Target, a carboxypeptidase-like regulatory domain-containing protein from Flavobacteriales: MGMKLKNFLTICVFLSFLTNAKTQTIVSGTVMDEKINVPLPGAIITEKGTTNGTTSDFDGNFSLKITGESGKIEVSYLRYTTITLSFDGDSDLGTISLSTKKKKKKKKKKKNTN

Starting minibinder, 65 residues: SNEEEEAQFEMLIRMFSERVDEGDEEFEKLIKELKKAFKSDDDDDNDDEFRNAMKKIAEYIRRKQ

Predicted structure:
């Protein structure tokens, strides 16, 4: 513990400068249902090709620190179609609208055709 | 798969429950409606019921905040 106070302050200033200068590419947005525009809490947002990801909050908002400068994210939700979005640098993607998976294309609202 | 979808649904239930006090009977009723909509195997009507149940719960929680 022989560090003098002035050396400690100099190191802290440099470390503060370094941490302040390092890239923090952030991708953000709001995940919502396309049909009735309700927020989708717990949506999974993943940086494609990595294990980096986050989940949307109660209001559907997310913020993800990206490992690269650009790339793609995947946004997925239970019973909804997964989409992929591109980003380049800090990005606010705005509203990300998801639609439910369509198992059938029938227009009938009741039972099947019988 | 069905197991993955069920796990994601359980997480959603926990997210809603964390915002409400224990023993909230109206919340429990809304959760029961959501669970029913989630477990139904019907077509597009099932998806609309799920959307509406989620909307009701979110609106309820916001009114209590």
């Amino acid at each position: 513990m022989g560090m003098k106070l002035k050396n400690f302050l100099t190191i802290c200033v440099f470390l503060s400068f370094l941490t302040n200068a390092k890239t923090q590419t952030i991708v953000s947005g709001t995940v919502m249902d396309e049909k009735i525009n309700v927020p989708l809490p717990g949506a999974i947002i993943t940086e494609k090709g990595t294990t980096n990801g986050t989940t949307s909050d109660f209001d559907g908002n997310f913020s993800l620190k990206i490992t690269g400068e650009s790339g793609k994210i995947e946004v997925s939700y239970l019973r909804y179609t997964t989409i992929t979005l591109s980003f380049d640098g800090d990005s606010d993607l705005g509203t990300i609208s998801l639609s439910t998976k369509k198992k059938k294309k029938k227009k009938k609202k009741k039972k099947n055709t019988n | 798969s069905n197991e993955e979808e069920e796990a994601q649904f359980e997480m959603l239930i926990r997210m809603f429950s964390e915002r409400v006090d224990e023993g909230d009977e109206e919340f429990e009723k809304l959760i029961k409606e959501l669970k029913k909509a989630f477990k139904s195997d019907d077509d597009d009507d099932n998806d609309d019921e799920f959307r509406n149940a989620m909307k009701k719960i979110a609106e309820y929680i916001r009114r209590k905040q």

The target site combines a nonpolar surface (Pro41, Phe58, Tyr77, Leu78) with charged residues (Asp33, Lys35, Arg79) and a run of lysines after Thr100. The binder meets it with three helices. Every structure here, and every gain, loss or tie, is a computational estimate rather than a measurement. Replacements are always in the binder, and each design is built on and compared with the incumbent, the best so far.

What does Asp44Asn in helix 3 do?

Prediction: The design ranks about level, and the incumbent stays. Asp44 only grazes target Lys106 and asparagine finds no lasting partner, so the charge seems to contribute little here.

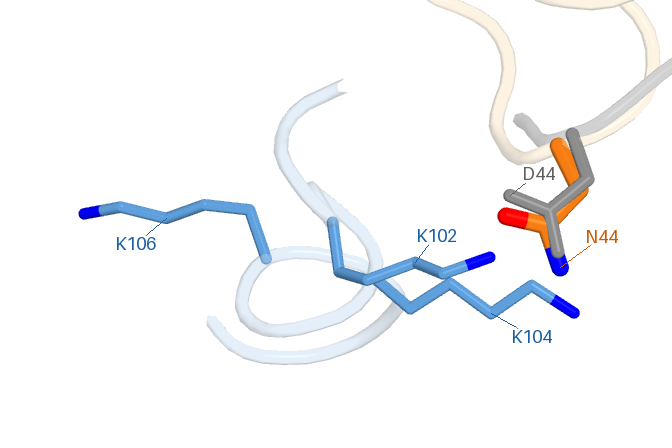
Asp44Asn near target Lys102, Lys104 and Lys106, with the old side chain gray, the new one orange and target residues blue. In every panel, a dashed line is a polar contact in that particular model; the discussion ignores those that don't recur across predictions.

How does Leu12Ile in helix 1 fare?

Prediction: Predicted binding is stronger, making this the incumbent. Leucine lies against target Pro41, whereas isoleucine, branched nearer the backbone, meets target Tyr77. Binder Gln8 gains contact with Tyr77 and a hydrogen bond to the target Gly42 backbone, and binder Met54 reaches Pro41. The new shape may seat the helix better.

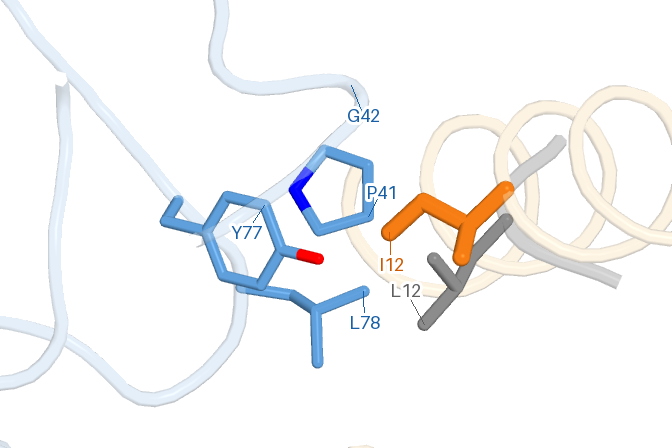
Leu12Ile with target Pro41, Gly42, Tyr77 and Leu78.

What follows from Phe9Val in helix 1 with Asn46Lys and Phe50Lys in helix 3?

Prediction: The design ranks far lower. Val9 still touches target Leu78, and Lys46 has no stable partner. Lys50 gives up the ring's contact with Leu78 and puts positive charge beside target Arg79, a plausible but unisolated cause.

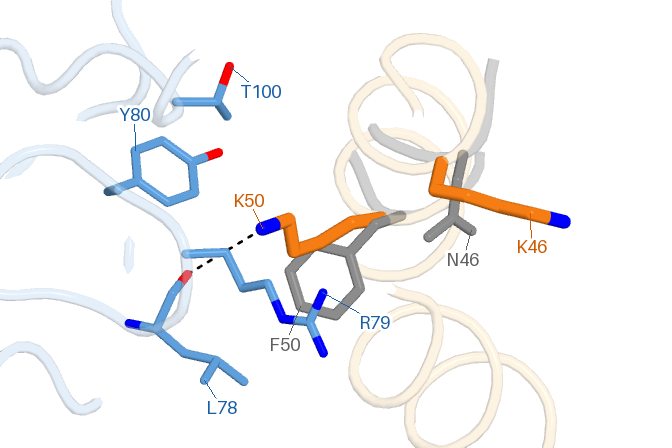
Phe50Lys and Asn46Lys with target Leu78, Arg79, Tyr80 and Thr100.

What about Gln8Phe in helix 1 with Phe50Leu and Asn52Leu in helix 3?

Prediction: It underperforms in silico. Phe8 covers much the same surface as glutamine but cannot hydrogen-bond to the backbone of target Gly42 and Leu78. Leu50 loses Leu78 and only brushes target Arg79, while Leu52 makes no lasting contact. Both losses could outweigh a new salt bridge from binder Glu5 to Arg79.

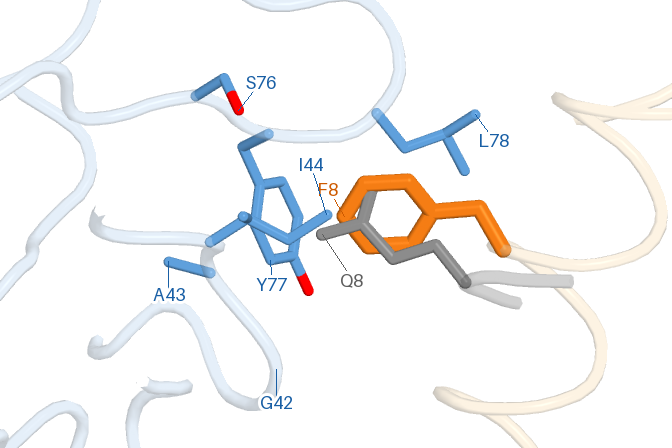
Gln8Phe with target Gly42, Ile44, Tyr77 and Leu78.

Where do Ile12Gly and Arg19Asn in helix 1, with Phe38Tyr in helix 2, leave the design?

Prediction: Predicted affinity is much lower. Asn19 stays against target Phe58, and Tyr38 adds contact with target Arg79. Gly12, however, has no side chain to meet target Tyr77 and may loosen the helix; binder Met11 also loses target Gly42.

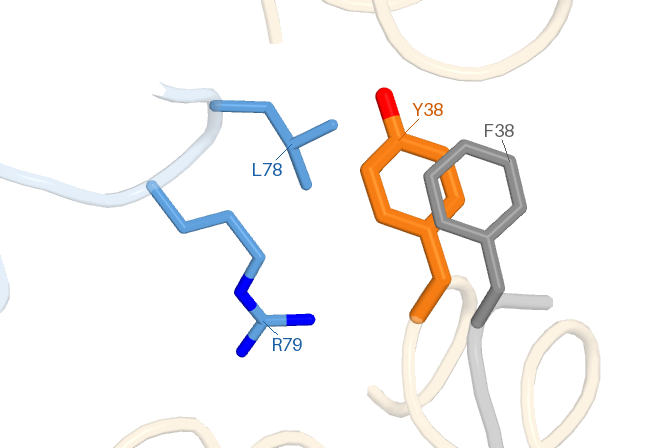
Phe38Tyr with target Leu78 and Arg79.

How do Phe16Ser, Phe38Tyr and Phe50Tyr, one in each helix, compare?

Prediction: Together they rank far lower. Ser16 keeps target Phe58 but loses target Pro41. Tyr38 again reaches target Arg79, while Tyr50 trades Arg79 for a hydrogen bond to target Tyr77, which binder Met54 leaves. The new polar contacts probably cannot repay the lost nonpolar ones.

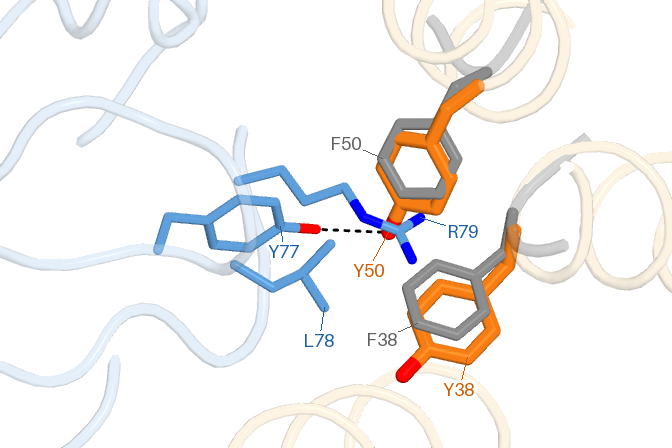
Phe50Tyr and Phe38Tyr with target Tyr77, Leu78 and Arg79.

What happens with Asp43His in the loop before helix 3, plus Asn46Gln and Ile61Trp in that helix?

Prediction: Modelled binding is much weaker. His43 skims target Lys103 as aspartate did, Gln46 loses a faint contact with target Arg79, and Trp61, like isoleucine, meets target Phe58. These small shifts do not explain so large a drop.

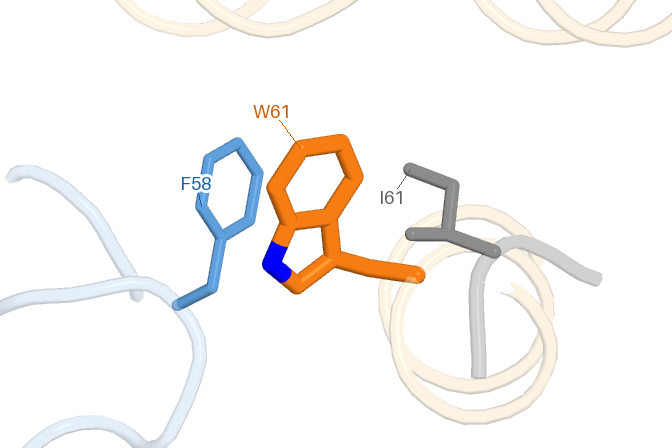
Ile61Trp with target Phe58.

What is the effect of Phe9Tyr and Arg19Glu in helix 1 with Asp44Glu in helix 3?

Prediction: The combination underperforms in silico. Tyr9 retains only a glancing contact with target Leu78, Glu19 lets go of target Phe58, and position 44 remains unengaged. Helix 1's reduced hold on nonpolar surface is the likely cost.

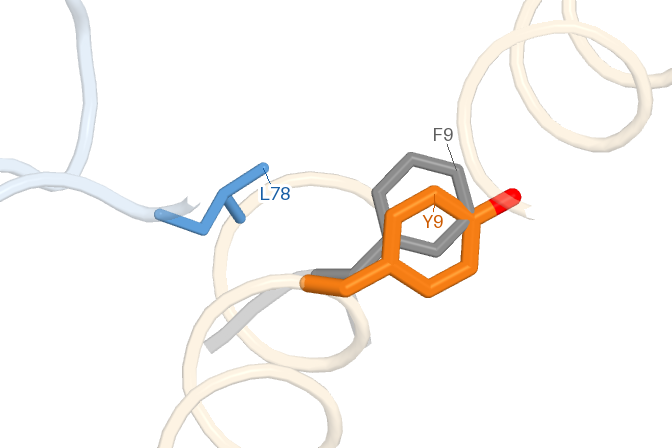
Phe9Tyr with target Leu78.

What comes of Phe38Val in helix 2 with Asp47Gln and Arg62Gln in helix 3?

Prediction: The rank is essentially unchanged, so the incumbent stays. Val38 loses target Leu78, but its backbone hydrogen-bonds to target Arg79. Gln47 still touches target Thr100, without aspartate's hydrogen bond there or its salt bridge to Arg79. Gln62 drops a marginal contact with target Phe58. These interactions may be dispensable, or the effects may cancel.

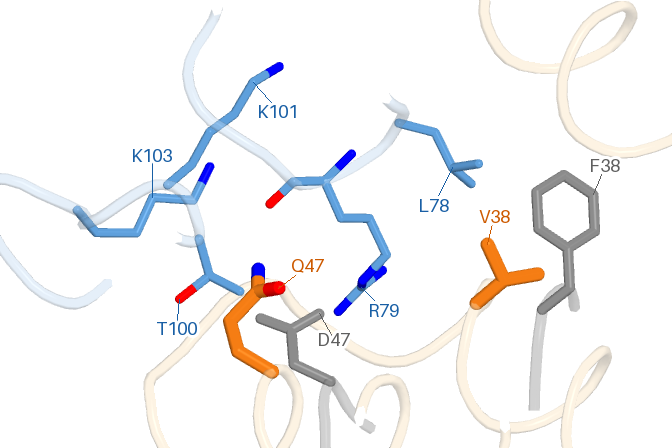
Asp47Gln and Phe38Val with target Leu78, Arg79 and Thr100.

How do Ile12Met and Phe16His in helix 1 perform with Asp44Trp in helix 3?

Prediction: Predicted affinity falls sharply. Met12 contacts target Leu78 instead of Tyr77, and binder Gln8 and Met11 lose their hydrogen bond and contact, respectively, with target Gly42. His16 keeps target Pro41 and Phe58 but is more polar, and Trp44 reaches target Arg79. A less snug helix 1 is one reading.

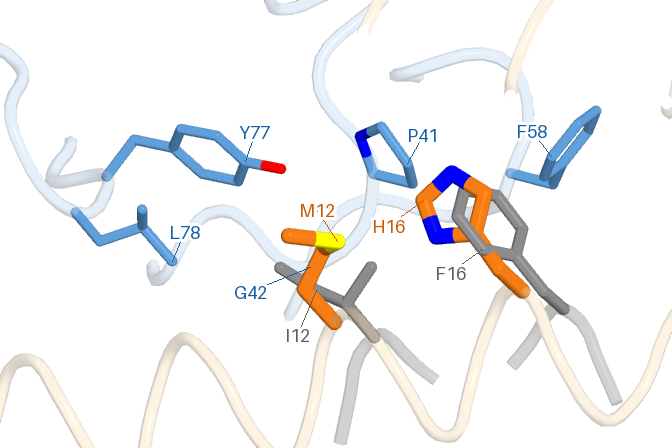
Ile12Met and Phe16His with target Pro41, Gly42, Phe58, Tyr77 and Leu78.

What does the charge reversal Arg51Glu in helix 3 do?

Prediction: Predicted binding is weaker. Arginine forms a salt bridge with target Asp33 and a hydrogen bond to target Thr100, while sitting near the like charge of target Lys35. Glutamate pairs with Lys35 instead, faces Asp33 and loses the hydrogen bond. With both charges nearby, either side chain is probably a compromise.

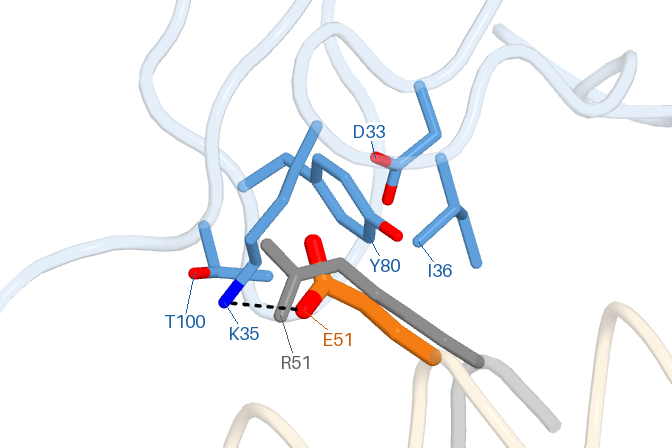
Arg51Glu with target Asp33, Lys35, Ile36 and Thr100.

What if Arg51Glu comes with Asp47Asn, a helical turn away?

Prediction: The pair ranks higher and becomes the incumbent. Glu51 again pairs with target Lys35. Asn47 exchanges the salt bridge to target Arg79 for a hydrogen bond, and its amide, unlike a carboxylate, can also donate one, which may explain a new bond to the target Lys101 backbone. The backbone of binder Ser40 engages Arg79 too. Since Arg51Glu alone ranks lower, Asp47Asn makes the difference in this setting, perhaps partly by removing a negative charge near Glu51.

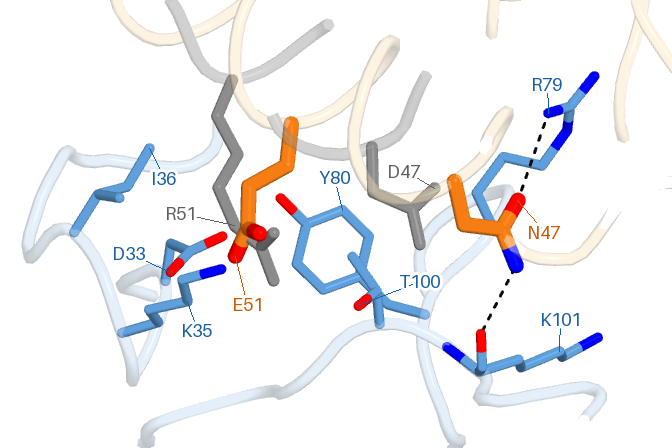
Arg51Glu and Asp47Asn with target Asp33, Lys35, Arg79, Thr100 and Lys101.

What results from Glu3Ala and Arg19Gln in helix 1 with Asp44Glu in helix 3?

Prediction: This design outperforms the incumbent in silico and takes its place. Position 3 stays clear of the target, and Gln19 preserves contact with target Phe58. Asp44 touches target Lys103, whereas Glu44 lies along target Lys102 and makes a backbone-to-backbone hydrogen bond with Lys103. Binder Asp43 and Asp45 reach target Lys105, and the backbone of binder Asp41 engages target Arg79. The acidic stretch seems better aligned with the lysines, though no single replacement can be credited, and Asp44Glu makes no contact in the earlier combination.

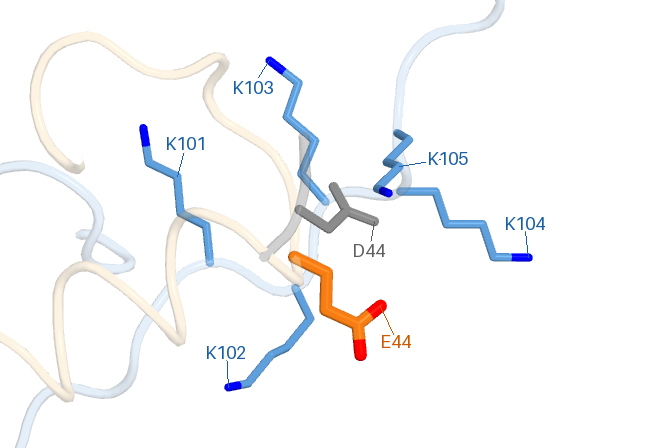
Asp44Glu with target Lys101 through Lys105.

How does Gln19Lys in helix 1 fare with Ser40Asn in the loop after helix 2?

Prediction: Modelled binding is weaker. Lys19 still meets target Phe58, but Asn40 loses serine's backbone hydrogen bond to target Arg79. Binder Asp41, Asp42 and Asp43 also lose their holds on target Arg79, Lys101 and Lys105, respectively, suggesting a disturbed loop.

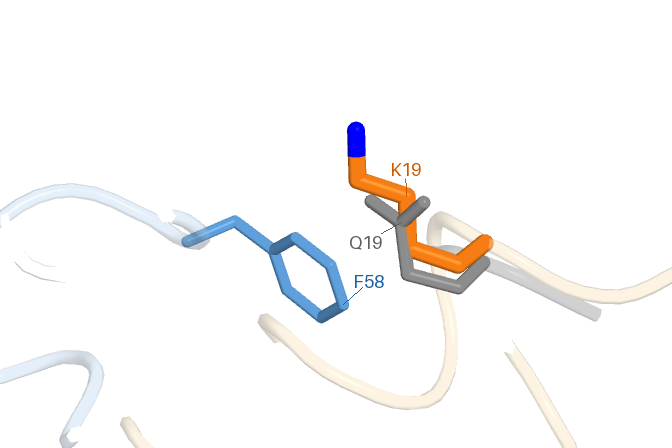
Gln19Lys with target Phe58.

What about Asp42Tyr in that loop with Asp45Val and Asn47Glu in helix 3?

Prediction: The design ranks far lower. Uncharged Tyr42 and Val45 forfeit salt bridges to target Lys101 and Lys105. Glu47 touches target Thr100 and Lys101 but lacks asparagine's hydrogen bonds, and binder Glu44 comes away from the lysines. Much of the polar network appears to unravel.

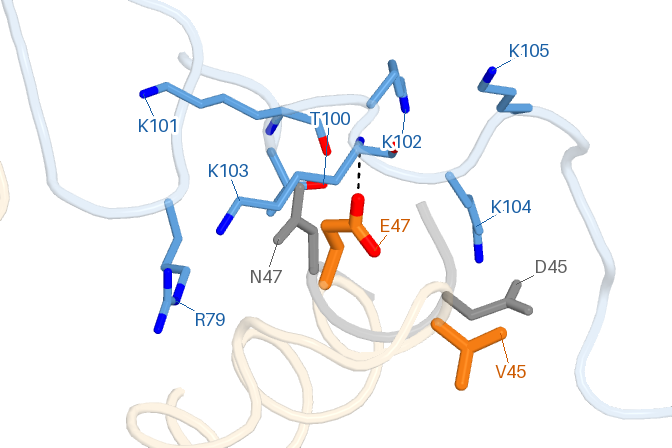
Asn47Glu and Asp45Val with target Arg79 and Thr100 through Lys105.

What do Lys39Arg in helix 2, and Glu44Leu and Phe50Glu in helix 3, produce?

Prediction: Predicted affinity is far lower. Arg39 has no stable partner, and Leu44 loses target Lys102 and Lys103. Glu50 forms a salt bridge with target Arg79 but abandons target Leu78 and Tyr80, while the backbones of binder Ala37, Ser40 and Asp41 all release Arg79. Charge pairing here seems a poor substitute for the ring and those hydrogen bonds.

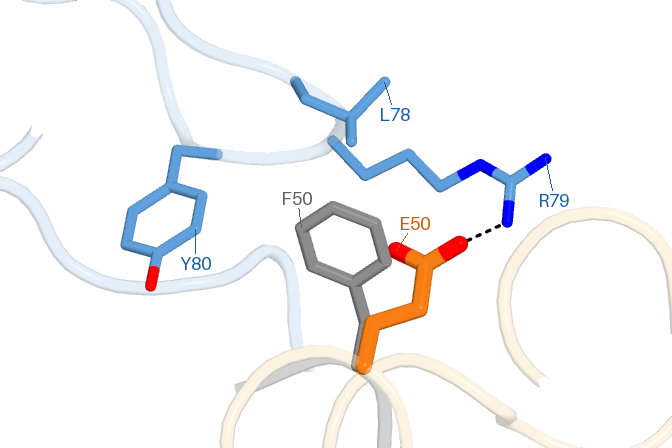
Phe50Glu with target Leu78, Arg79 and Tyr80.

The best design overall carries Glu3Ala, Leu12Ile, Arg19Gln, Asp44Glu, Asp47Asn and Arg51Glu. It ranks far higher than the start, with a confidently predicted interface.

Final sequence: SNAEEEAQFEMIIRMFSEQVDEGDEEFEKLIKELKKAFKSDDDEDNNDEFENAMKKIAEYIRRKQ

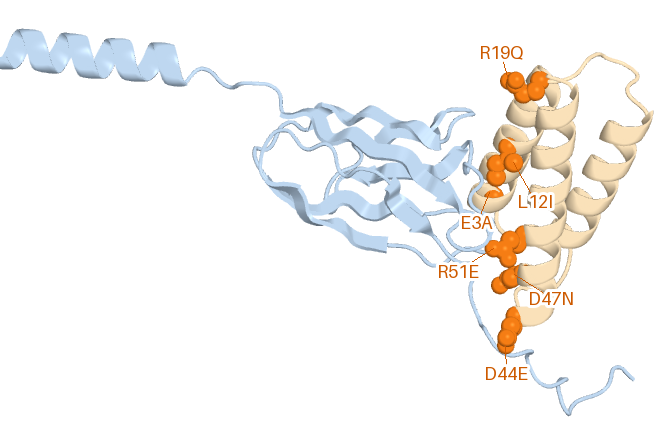
The final complex, with the target pale blue, the binder pale orange and side chains that differ from the start as orange spheres.

Against the target's nonpolar surface, the predictions favor binder isoleucine at 12, beside Tyr77, and phenylalanine at 9 and 50, beside Leu78, and at 16, beside Pro41 and Phe58. They also favor keeping binder Gln8 to hydrogen-bond with the target backbone. Only Ile12 is supported by a single replacement; the rest are inferred from combinations.

On the charged side, they favor an acidic binder stretch from 42 to 45 facing the target's lysines, Asn47 alongside Glu51, and a backbone from 37 to 41 that hydrogen-bonds to target Arg79. They argue against Glu51 on its own, glycine at 12, small or polar residues at 16, either charge at 50, and changes that pull the binder's loop away from the target.